The site on this HPt domain-containing protein from Bdellovibrionales poses a problem of mixed chemistry. Its helices present leucines beside serines, histidines and an asparagine, so a nanobody has to cover greasy surface without stranding the polar groups next to it. All structures and binding effects here are computed rather than measured.

Target sequence: MSEFKHVDKSAMLHLLEHAGDAGKDLIKSLLQLYESNTPGILSKMKEDIDSSSMGDLCQQAHSLKSSSMSLGAFKMAEVSASIENVLMKKQNREIEFFQEKLNELNQLFPITIEELEQVAKNMV

Starting nanobody: QVQLVESGGGLVQAGGSLRLSCAASGYTSDIVAMGWYRQAPGKERELVAGIDWFGDSTYYADSVKGRFTISRDNAKNTVYLQMNSLKPEDTAVYYCAAVVYRGETELYWGQGTQVTVSS

The predicted pose of the binder on its target:
């Protein structure tokens, strides 16, 4: 079995161990919420970058980092964290930095969903 | 760590409505999602509805779609379940749940509130 390059299966294993009989439904719901919500977050991040609304951008990055980590989507989480950390530390970055990170997230998302579905299928 | 308190359960006739509330306290700053589960006697606990804490996405079990609505008030760290057109098969103990990420993903449960729907 090859390792997943974008998802750490230990996050879902932890949920199953902690949630008992509720774990399968929990994983299903979290995955559905993540898949449904993330395109809107990415679109909002683009709007925030285009309008220089950096407080809102930081909030979106925080949200995406947290939801990604809860399912083990560590690549999505790492990119989101890089955006959040720069803004929380008030580091000067050109707008191109944020545009490149958002492009990475958009490219990662379909691959990440595919891996999340495969990891979840192997556990239920 | 995180404490969840449900309220709003009770006895109601079929076709009636109830509104459940769940207030979270403690380490609530990193809530990822909240939701409602239910457990009828002799059955496994099942997810009824879920809501993302920062986005607009919701989840509903097929058996409650169109009848139940989940919503949240982040300022009060509270989630609501509006239950309309209640049926006897909705009778269960309803549990609030919260998913929190703080270095690892944690799941917290309330003590439950009884909903009884009479025919």
């Amino acid at each position: 079995m090859s390792e997943f390059k974008h998802v750490d299966k230990s996050a879902m294993l932890h949920l199953l161990e902690h949630a008992g009989d509720a774990g399968k439904d929990l994983i299903k719901s979290l995955l559905q919420l993540y898949e449904s919500n993330t395109p809107g977050i990415l679109s909002k991040m683009k709007e925030d970058i285009d309008s220089s609304s950096m407080g809102d951008l930081c909030q979106q990055a925080h949200s995406l980092k947290s939801s990604s980590m809860s399912l083990g989507a560590f690549k999505m989480a790492e990119v989101s964290a890089s955006i959040e950390n720069v803004l929380m530390k008030k580091q000067n970055r050109e707008i191109e930095f944020f545009q490149e990170k958002l492009n990475e997230l958009n490219q990662l998302f379909p691959i990440t969903i595919e891996e999340l579905e495969q990891v979840a299928k192997n556990m239920v | 760590q995180v404490q969840l308190v449900e309220s709003g359960g009770g006895l109601v006739q079929a076709g009636g409505s109830l509104r459940l509330s769940c207030a979270a306290s403690g380490y609530t700053s990193d809530i990822v999602a909240m939701g409602w589960y239910r457990q009828a006697p002799g059955k496994e606990r099942e997810l009824v509805a879920g809501i993302d804490w920062f986005g607009d996405s919701t989840y509903y079990a097929d058996s409650v779609k169109g009848r139940f609505t989940i919503s949240r008030d982040n300022a009060k760290n509270t989630v609501y379940l509006q239950m309309n057109s209640l049926k006897p098969e909705d009778t269960a103990v309803y549990y609030c749940a919260a998913v929190v990420y703080r270095g690892e993903t944690e799941l917290y449960w309330g003590q439950g509130t009884q909903v009884t729907v009479s025919s």

Numbering runs sequentially along each chain, without an antibody scheme. All three CDRs and part of the framework meet the target, and each candidate is made from the current lead, initially the starting nanobody.

The first candidate changes Val32 to Phe in CDR1 and Phe54 to Val in CDR2. Val32 rests against target Ser66, Ser67 and Ser70, and Phe54 against target Ser63. The pair is predicted to improve binding and is carried forward. Val54 still meets Ser63, while Phe32 gives up Ser66 and reaches target Leu30, Tyr34 and Leu71. Burying the ring there is a plausible source of the gain, though neither mutation is tested alone.

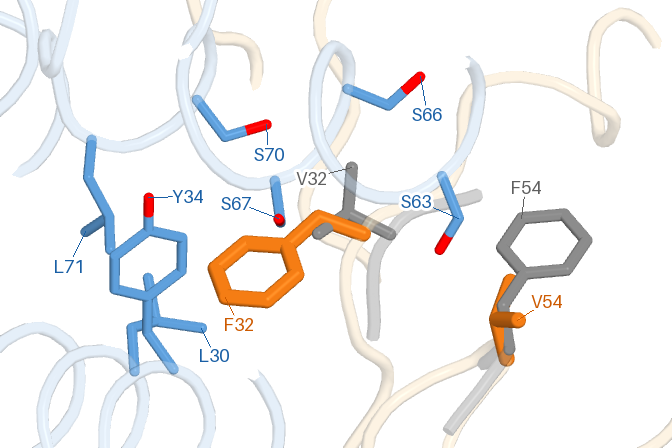
Val32 to Phe and Phe54 to Val, with old side chains in gray, new ones in orange, and target residues including Leu30, Tyr34, Ser63 and Leu71 in blue. These views use one predicted model apiece and draw its polar contacts as dashes; a bond that most other predictions lack is treated as absent in the text.

Next comes Gly55 to Tyr, at a CDR2 position that only grazes target Asn37. This is predicted to impair binding severely, and no reliable arrangement of the complex emerges. The turn may need glycine's backbone freedom, or lack room for a side chain.

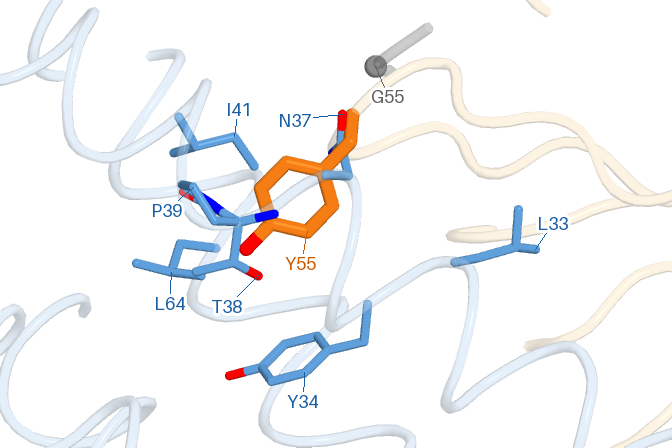
Gly55 to Tyr, overlaid on the lead's pose near target Leu33, Tyr34 and Asn37.

Val99 to Lys alters a CDR3 residue lying against target Leu26 and Leu30. The candidate is a far poorer predicted binder and cannot be placed with confidence. A likely cost is burying a charge among leucines.

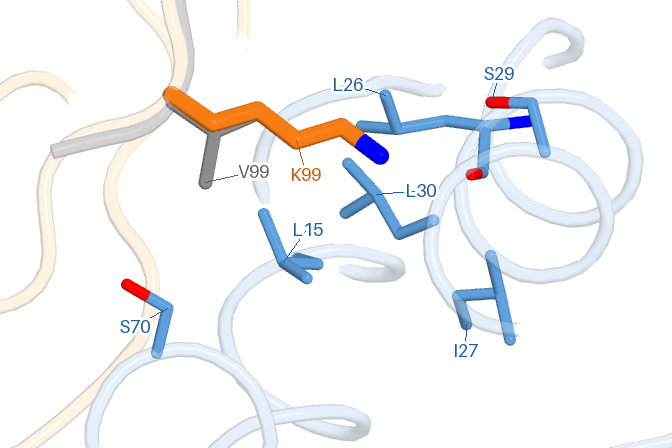
Val99 to Lys, overlaid on the lead's pose near target Leu15, Leu26 and Leu30.

Phe32 to Ser is paired with Val54 to Leu. The ring spans the target's Leu30, Tyr34, Ser67, Ser70 and Leu71, and the valine touches target Ser63. Predicted binding diminishes sharply, leaving no trustworthy pose. Losing the ring's nonpolar contact could explain this, but the leucine may contribute.

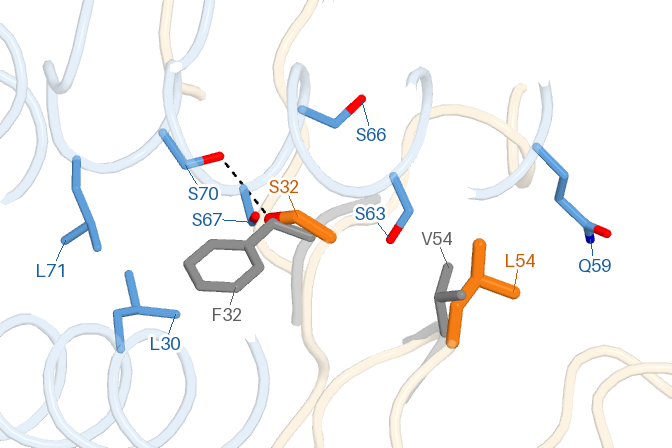
Phe32 to Ser and Val54 to Leu beside target Leu30, Ser63, Ser67 and Leu71.

In CDR2, Thr58 to Leu replaces a residue that just brushes target Leu33. The mutation is predicted to destabilize the complex greatly, and the binding geometry becomes uncertain. So faint a contact does not explain the result.

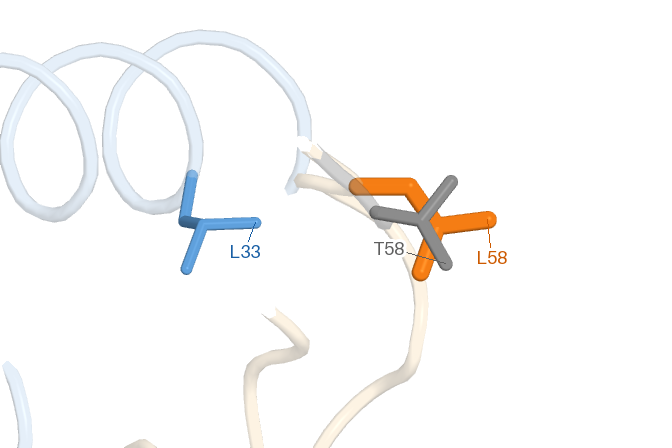
Thr58 to Leu, overlaid on the lead's pose beside target Leu33.

Glu106 to Lys reverses a CDR3 charge that has no consistent target partner. The modelled interface improves, and this becomes the current lead. Lys106 has no steady partner either, but its neighbours adjust. Binder Glu104 meets target His14, while binder Thr105 trades its backbone hydrogen bond to His14 for contact with target Ala11 and a bond to the backbone of target Met69. The benefit seems indirect, perhaps through loop shape or overall charge.

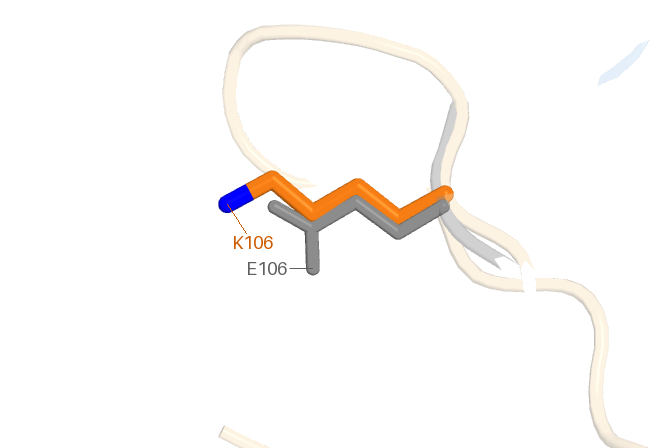
Glu106 to Lys, with no target residue near enough to draw.

Another candidate combines Asp56 to Thr, Ser57 to Asn and Val99 to Trp. Asp56 and Ser57 hydrogen-bond with target Asn37, Ser57 also touches target Leu33, and Val99 sits against target Leu15, Leu26 and Leu30. Together they are predicted to impair binding greatly, with no dependable pose. Tryptophan might crowd the leucines, or the CDR2 changes might disturb the bonding at Asn37.

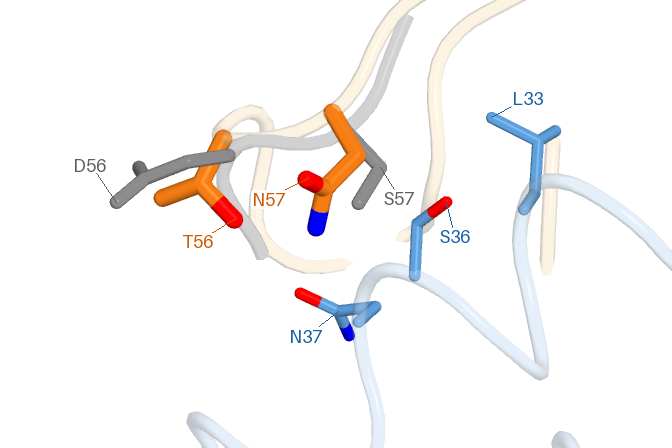
Ser57 to Asn and Asp56 to Thr, overlaid on the lead's pose near target Leu33, Ser36 and Asn37.

Asp30 to Ser, Phe32 to Ile and Asp52 to Leu come together. Asp30 hydrogen-bonds to target His62, Phe32 lies between target Leu30 and Ser70, and Asp52 both touches and bonds to target Asn37. The result is a much poorer predicted binder whose placement is unclear. The ring and the polar contacts change at once, so the cause cannot be assigned.

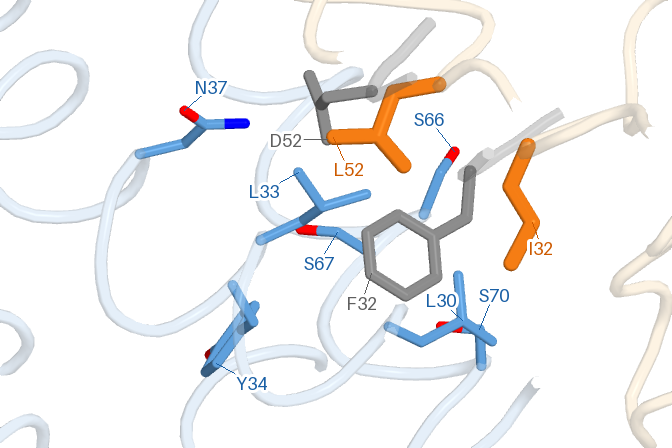
Phe32 to Ile and Asp52 to Leu near target Leu30, Tyr34, Asn37 and Ser67.

Gly55 to Asn returns to the glycine at the edge of target Asn37. It is predicted to diminish binding steeply, and no convincing complex forms. Asparagine often tolerates glycine-like backbone angles, so its faring like tyrosine suggests that this turn has little room for a side chain.

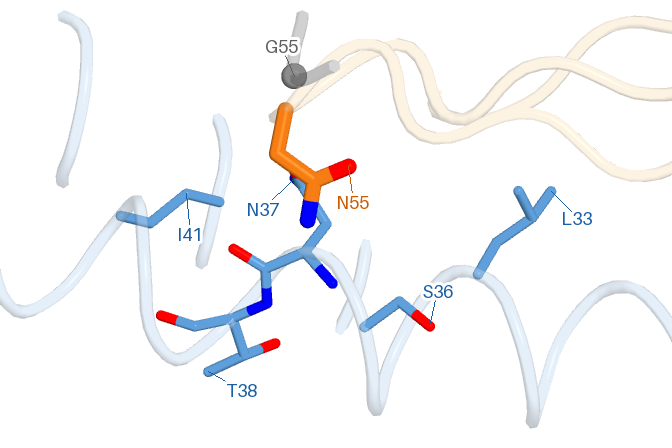
Gly55 to Asn, overlaid on the lead's pose near target Ser36, Asn37 and Thr38.

The next mutations are Asp56 to Ser, Val100 to Asp and Thr105 to Ser. Asp56 bonds through its backbone to target Asn37, and Val100 skims target Ser70. Thr105 nestles against the target's Ala11, Leu15 and Ser70 and bonds to the backbone of its Met69 and Ser70. The modelled interface deteriorates badly, and the pose is unresolved. The new charge or the loss of threonine's methyl group could be responsible, though no change is isolated.

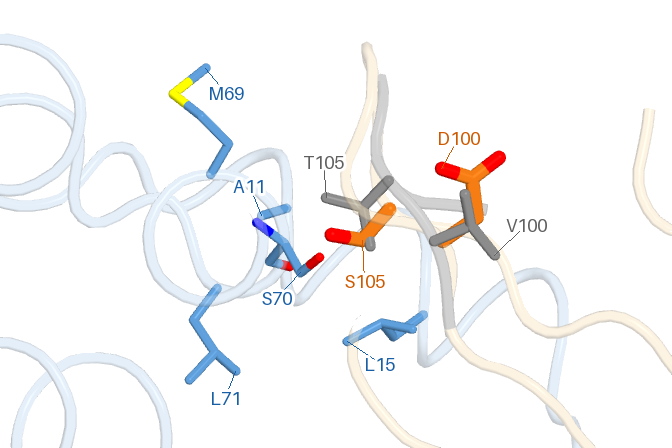
Thr105 to Ser and Val100 to Asp, overlaid on the lead's pose near target Ala11, Leu15, Met69 and Ser70.

Ser29 to Thr, Phe32 to Tyr and Tyr101 to Phe follow. Binder Ser29 makes a backbone hydrogen bond to target His62, Phe32 occupies its patch by target Leu30, and Tyr101 leans on target Met69 and Ser70. The set is predicted to destabilize the complex severely, giving no credible geometry. One possibility is that the hydroxyl added at binder position 32 is buried without a partner.

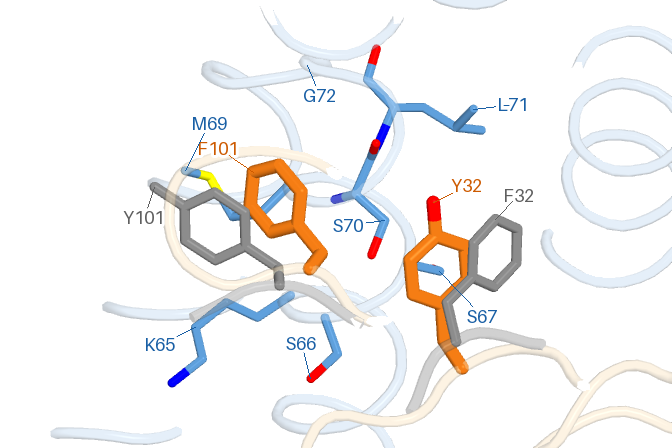
Phe32 to Tyr and Tyr101 to Phe, overlaid on the lead's pose near target Ser66, Met69, Ser70 and Leu71.

Phe32 to Thr with Asp52 to Gln changes both the ring by target Leu30 and the carboxylate bonded to target Asn37. This is a poorer predicted binder. Thr32 reaches only target Ser66 and Ser67. Gln52 lies against target Leu33 and Asn37, and CDR2 gains hydrogen bonds to target Ser36 and Asn37, but binder Asp30 loses its bond to target His62. The gains in CDR2 apparently fail to cover the losses in CDR1.

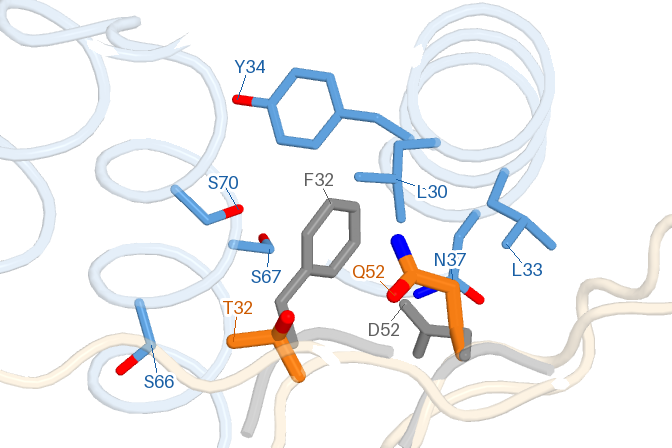
Phe32 to Thr and Asp52 to Gln near target Leu30, Leu33, Asn37 and Ser67.

Phe32 to Leu, on its own, swaps the ring touching target Leu30, Tyr34 and Leu71 for a branched chain. It is predicted to impair binding drastically, with no settled pose. Hydrophobicity alone seems insufficient, and the ring's flat shape may matter. Size is no simple guide, since the candidate with the smaller threonine suffers less.

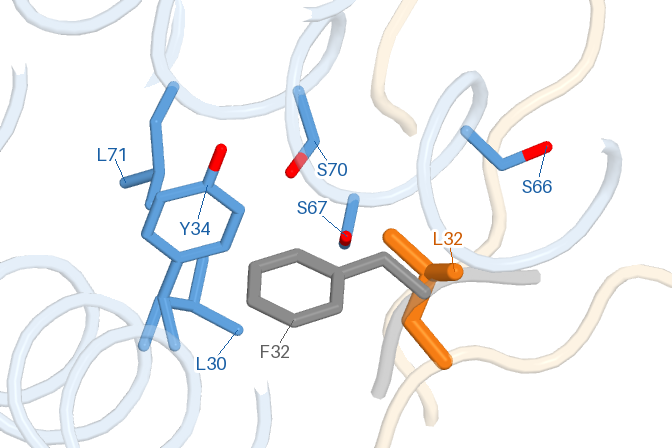
Phe32 to Leu among target Leu30, Tyr34, Ser67 and Leu71.

In CDR3, Glu104 to Leu replaces a side chain resting on target His14. The modelled interface deteriorates greatly. Leu104 still touches His14, and binder Thr105 regains its backbone bond there, but CDR1 loses its hydrogen bonds to target His62 and its contact with target Tyr34. Glutamate may suit the histidine better, although the local contacts hardly account for so large an effect.

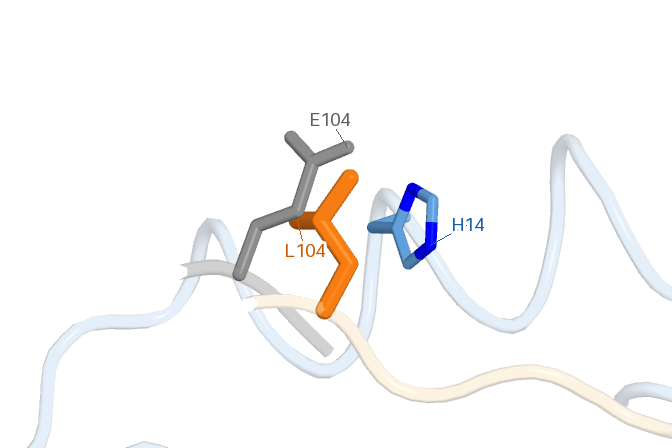
Glu104 to Leu beside target His14.

Asp52 to Met exchanges the carboxylate bonded to target Asn37 for a flexible, nonpolar chain. This is predicted to boost binding, and the candidate becomes the current lead. Met52 lies across target Leu33 and Asn37. Binder Val54 and Ser57 gain backbone bonds to Asn37, and Ser57 also bonds to target Ser36, although some packing lapses, including binder Phe32 on target Tyr34. Methionine probably covers the leucine without the cost of desolvating a charge, while its neighbours satisfy the asparagine.

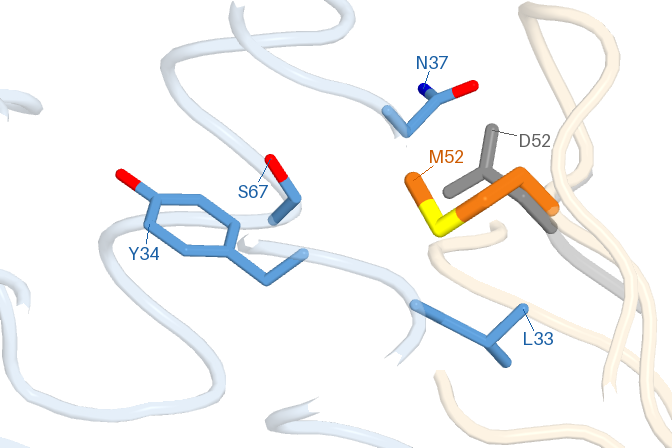
Asp52 to Met near target Leu33, Tyr34, Asn37 and Ser67.

Ser29 to Asp, Ala33 to Leu and Tyr101 to Glu are then applied to the binder. The serine's backbone bonds to target His62, the alanine scarcely reaches target Leu30 and Leu33, and the tyrosine contacts target Met69 and Ser70. The candidate is a better predicted binder, and all three mutations are kept. Binder Leu33 now presses against both target leucines, Glu101 meets target Ser66 and Met69, and Asp29 only skirts His62. Binder Val99 loses contact with target Leu26 and Leu30. Fuller packing at binder position 33 is an attractive explanation, but the credit cannot be divided.

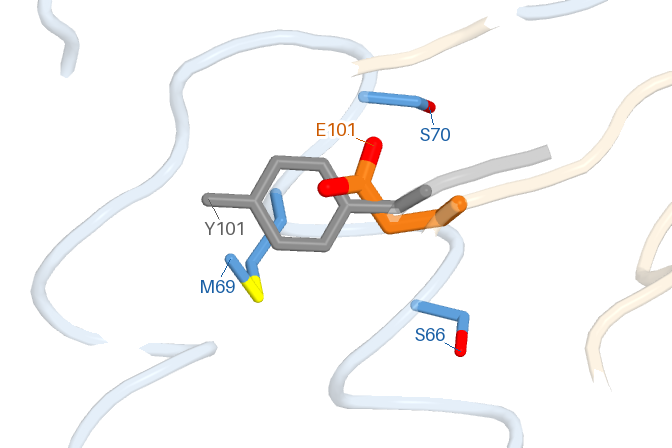
Tyr101 to Glu beside target Ser66, Met69 and Ser70.

A further candidate carries Asp30 to Leu, Phe32 to Thr and Asp56 to Gln. Asp30 bonds to target His62, Phe32 now touches target Leu30, Ser66, Ser67 and Ser70, and the Asp56 backbone bonds to target Asn37. The combination is predicted to diminish binding. Gln56 preserves the backbone bond, but the new leucine loses the bond to His62 and Thr32 retains only Ser67. A loosened CDR1 is the likely cause.

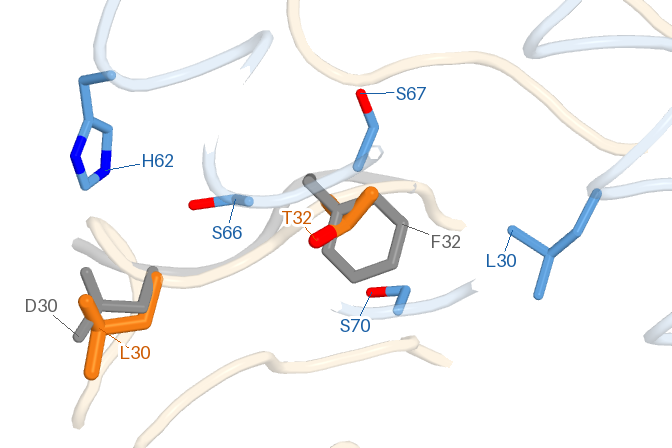
Phe32 to Thr and Asp30 to Leu near target Leu30, His62 and Ser67.

Asp29 to Tyr changes the CDR1 residue in marginal contact with target His62. Predicted binding is essentially unchanged, so the current lead stays. Tyr29 lies against His62, bonds to it through the backbone and also hydrogen-bonds to target Glu84. Such bonds at the rim may do little more than replace those with water.

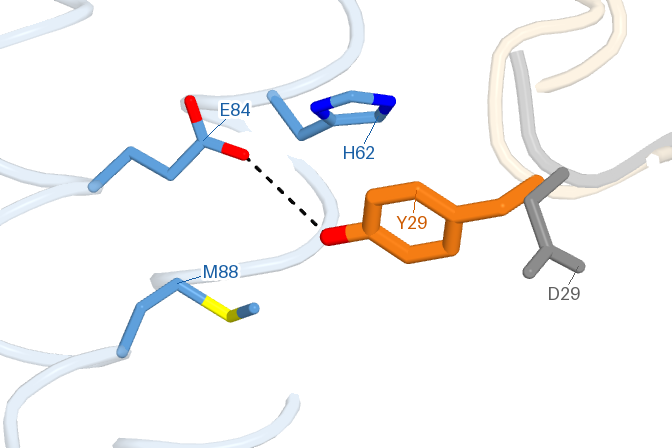
Asp29 to Tyr near target His62, Glu84 and Met88.

The best design overall carries Ser29 to Asp, Val32 to Phe, Ala33 to Leu, Asp52 to Met, Phe54 to Val, Tyr101 to Glu and Glu106 to Lys. It is a far better predicted binder than the starting nanobody, with a confidently modelled interface.

Final sequence: QVQLVESGGGLVQAGGSLRLSCAASGYTDDIFLMGWYRQAPGKERELVAGIMWVGDSTYYADSVKGRFTISRDNAKNTVYLQMNSLKPEDTAVYYCAAVVERGETKLYWGQGTQVTVSS

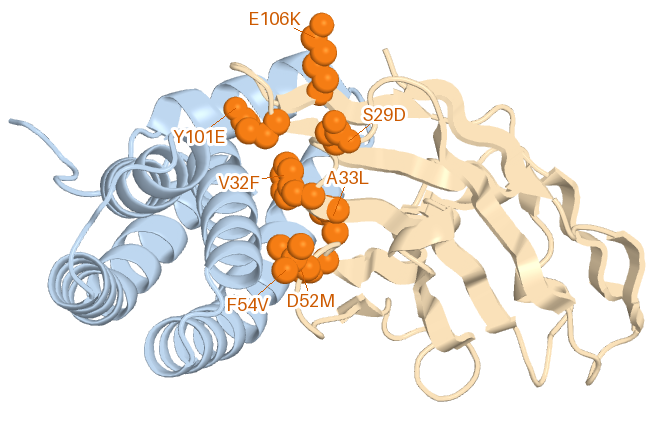
The whole final complex, with the target in pale blue, the binder in pale orange and the side chains that differ from the start as orange spheres.

The predictions favor a nonpolar centre surrounded by hydrogen bonds. In the centre, they favor phenylalanine at binder position 32, between target Leu30 and the serine-rich helix, and methionine at 52, over target Leu33 and Asn37. Leucine at binder position 33 completes that patch, though its support comes only from a combined change. Around it, the favored design keeps binder Asp30 bonded to target His62, binder Ser57 and the CDR2 backbone bonded around target Ser36 and Asn37, and binder Thr105 against target Leu15 and Ser70. In CDR3, glutamate is preferred to leucine at 104, and lysine to glutamate at 106.

The predictions argue against replacing binder Phe32, even with leucine, adding a side chain at Gly55, putting leucine at 58, or placing lysine at 99 beside the target's leucines. Contacts alone are an incomplete guide here: residues that hardly touch the target can matter greatly to predicted binding, while extra bonds at the rim may leave it unchanged.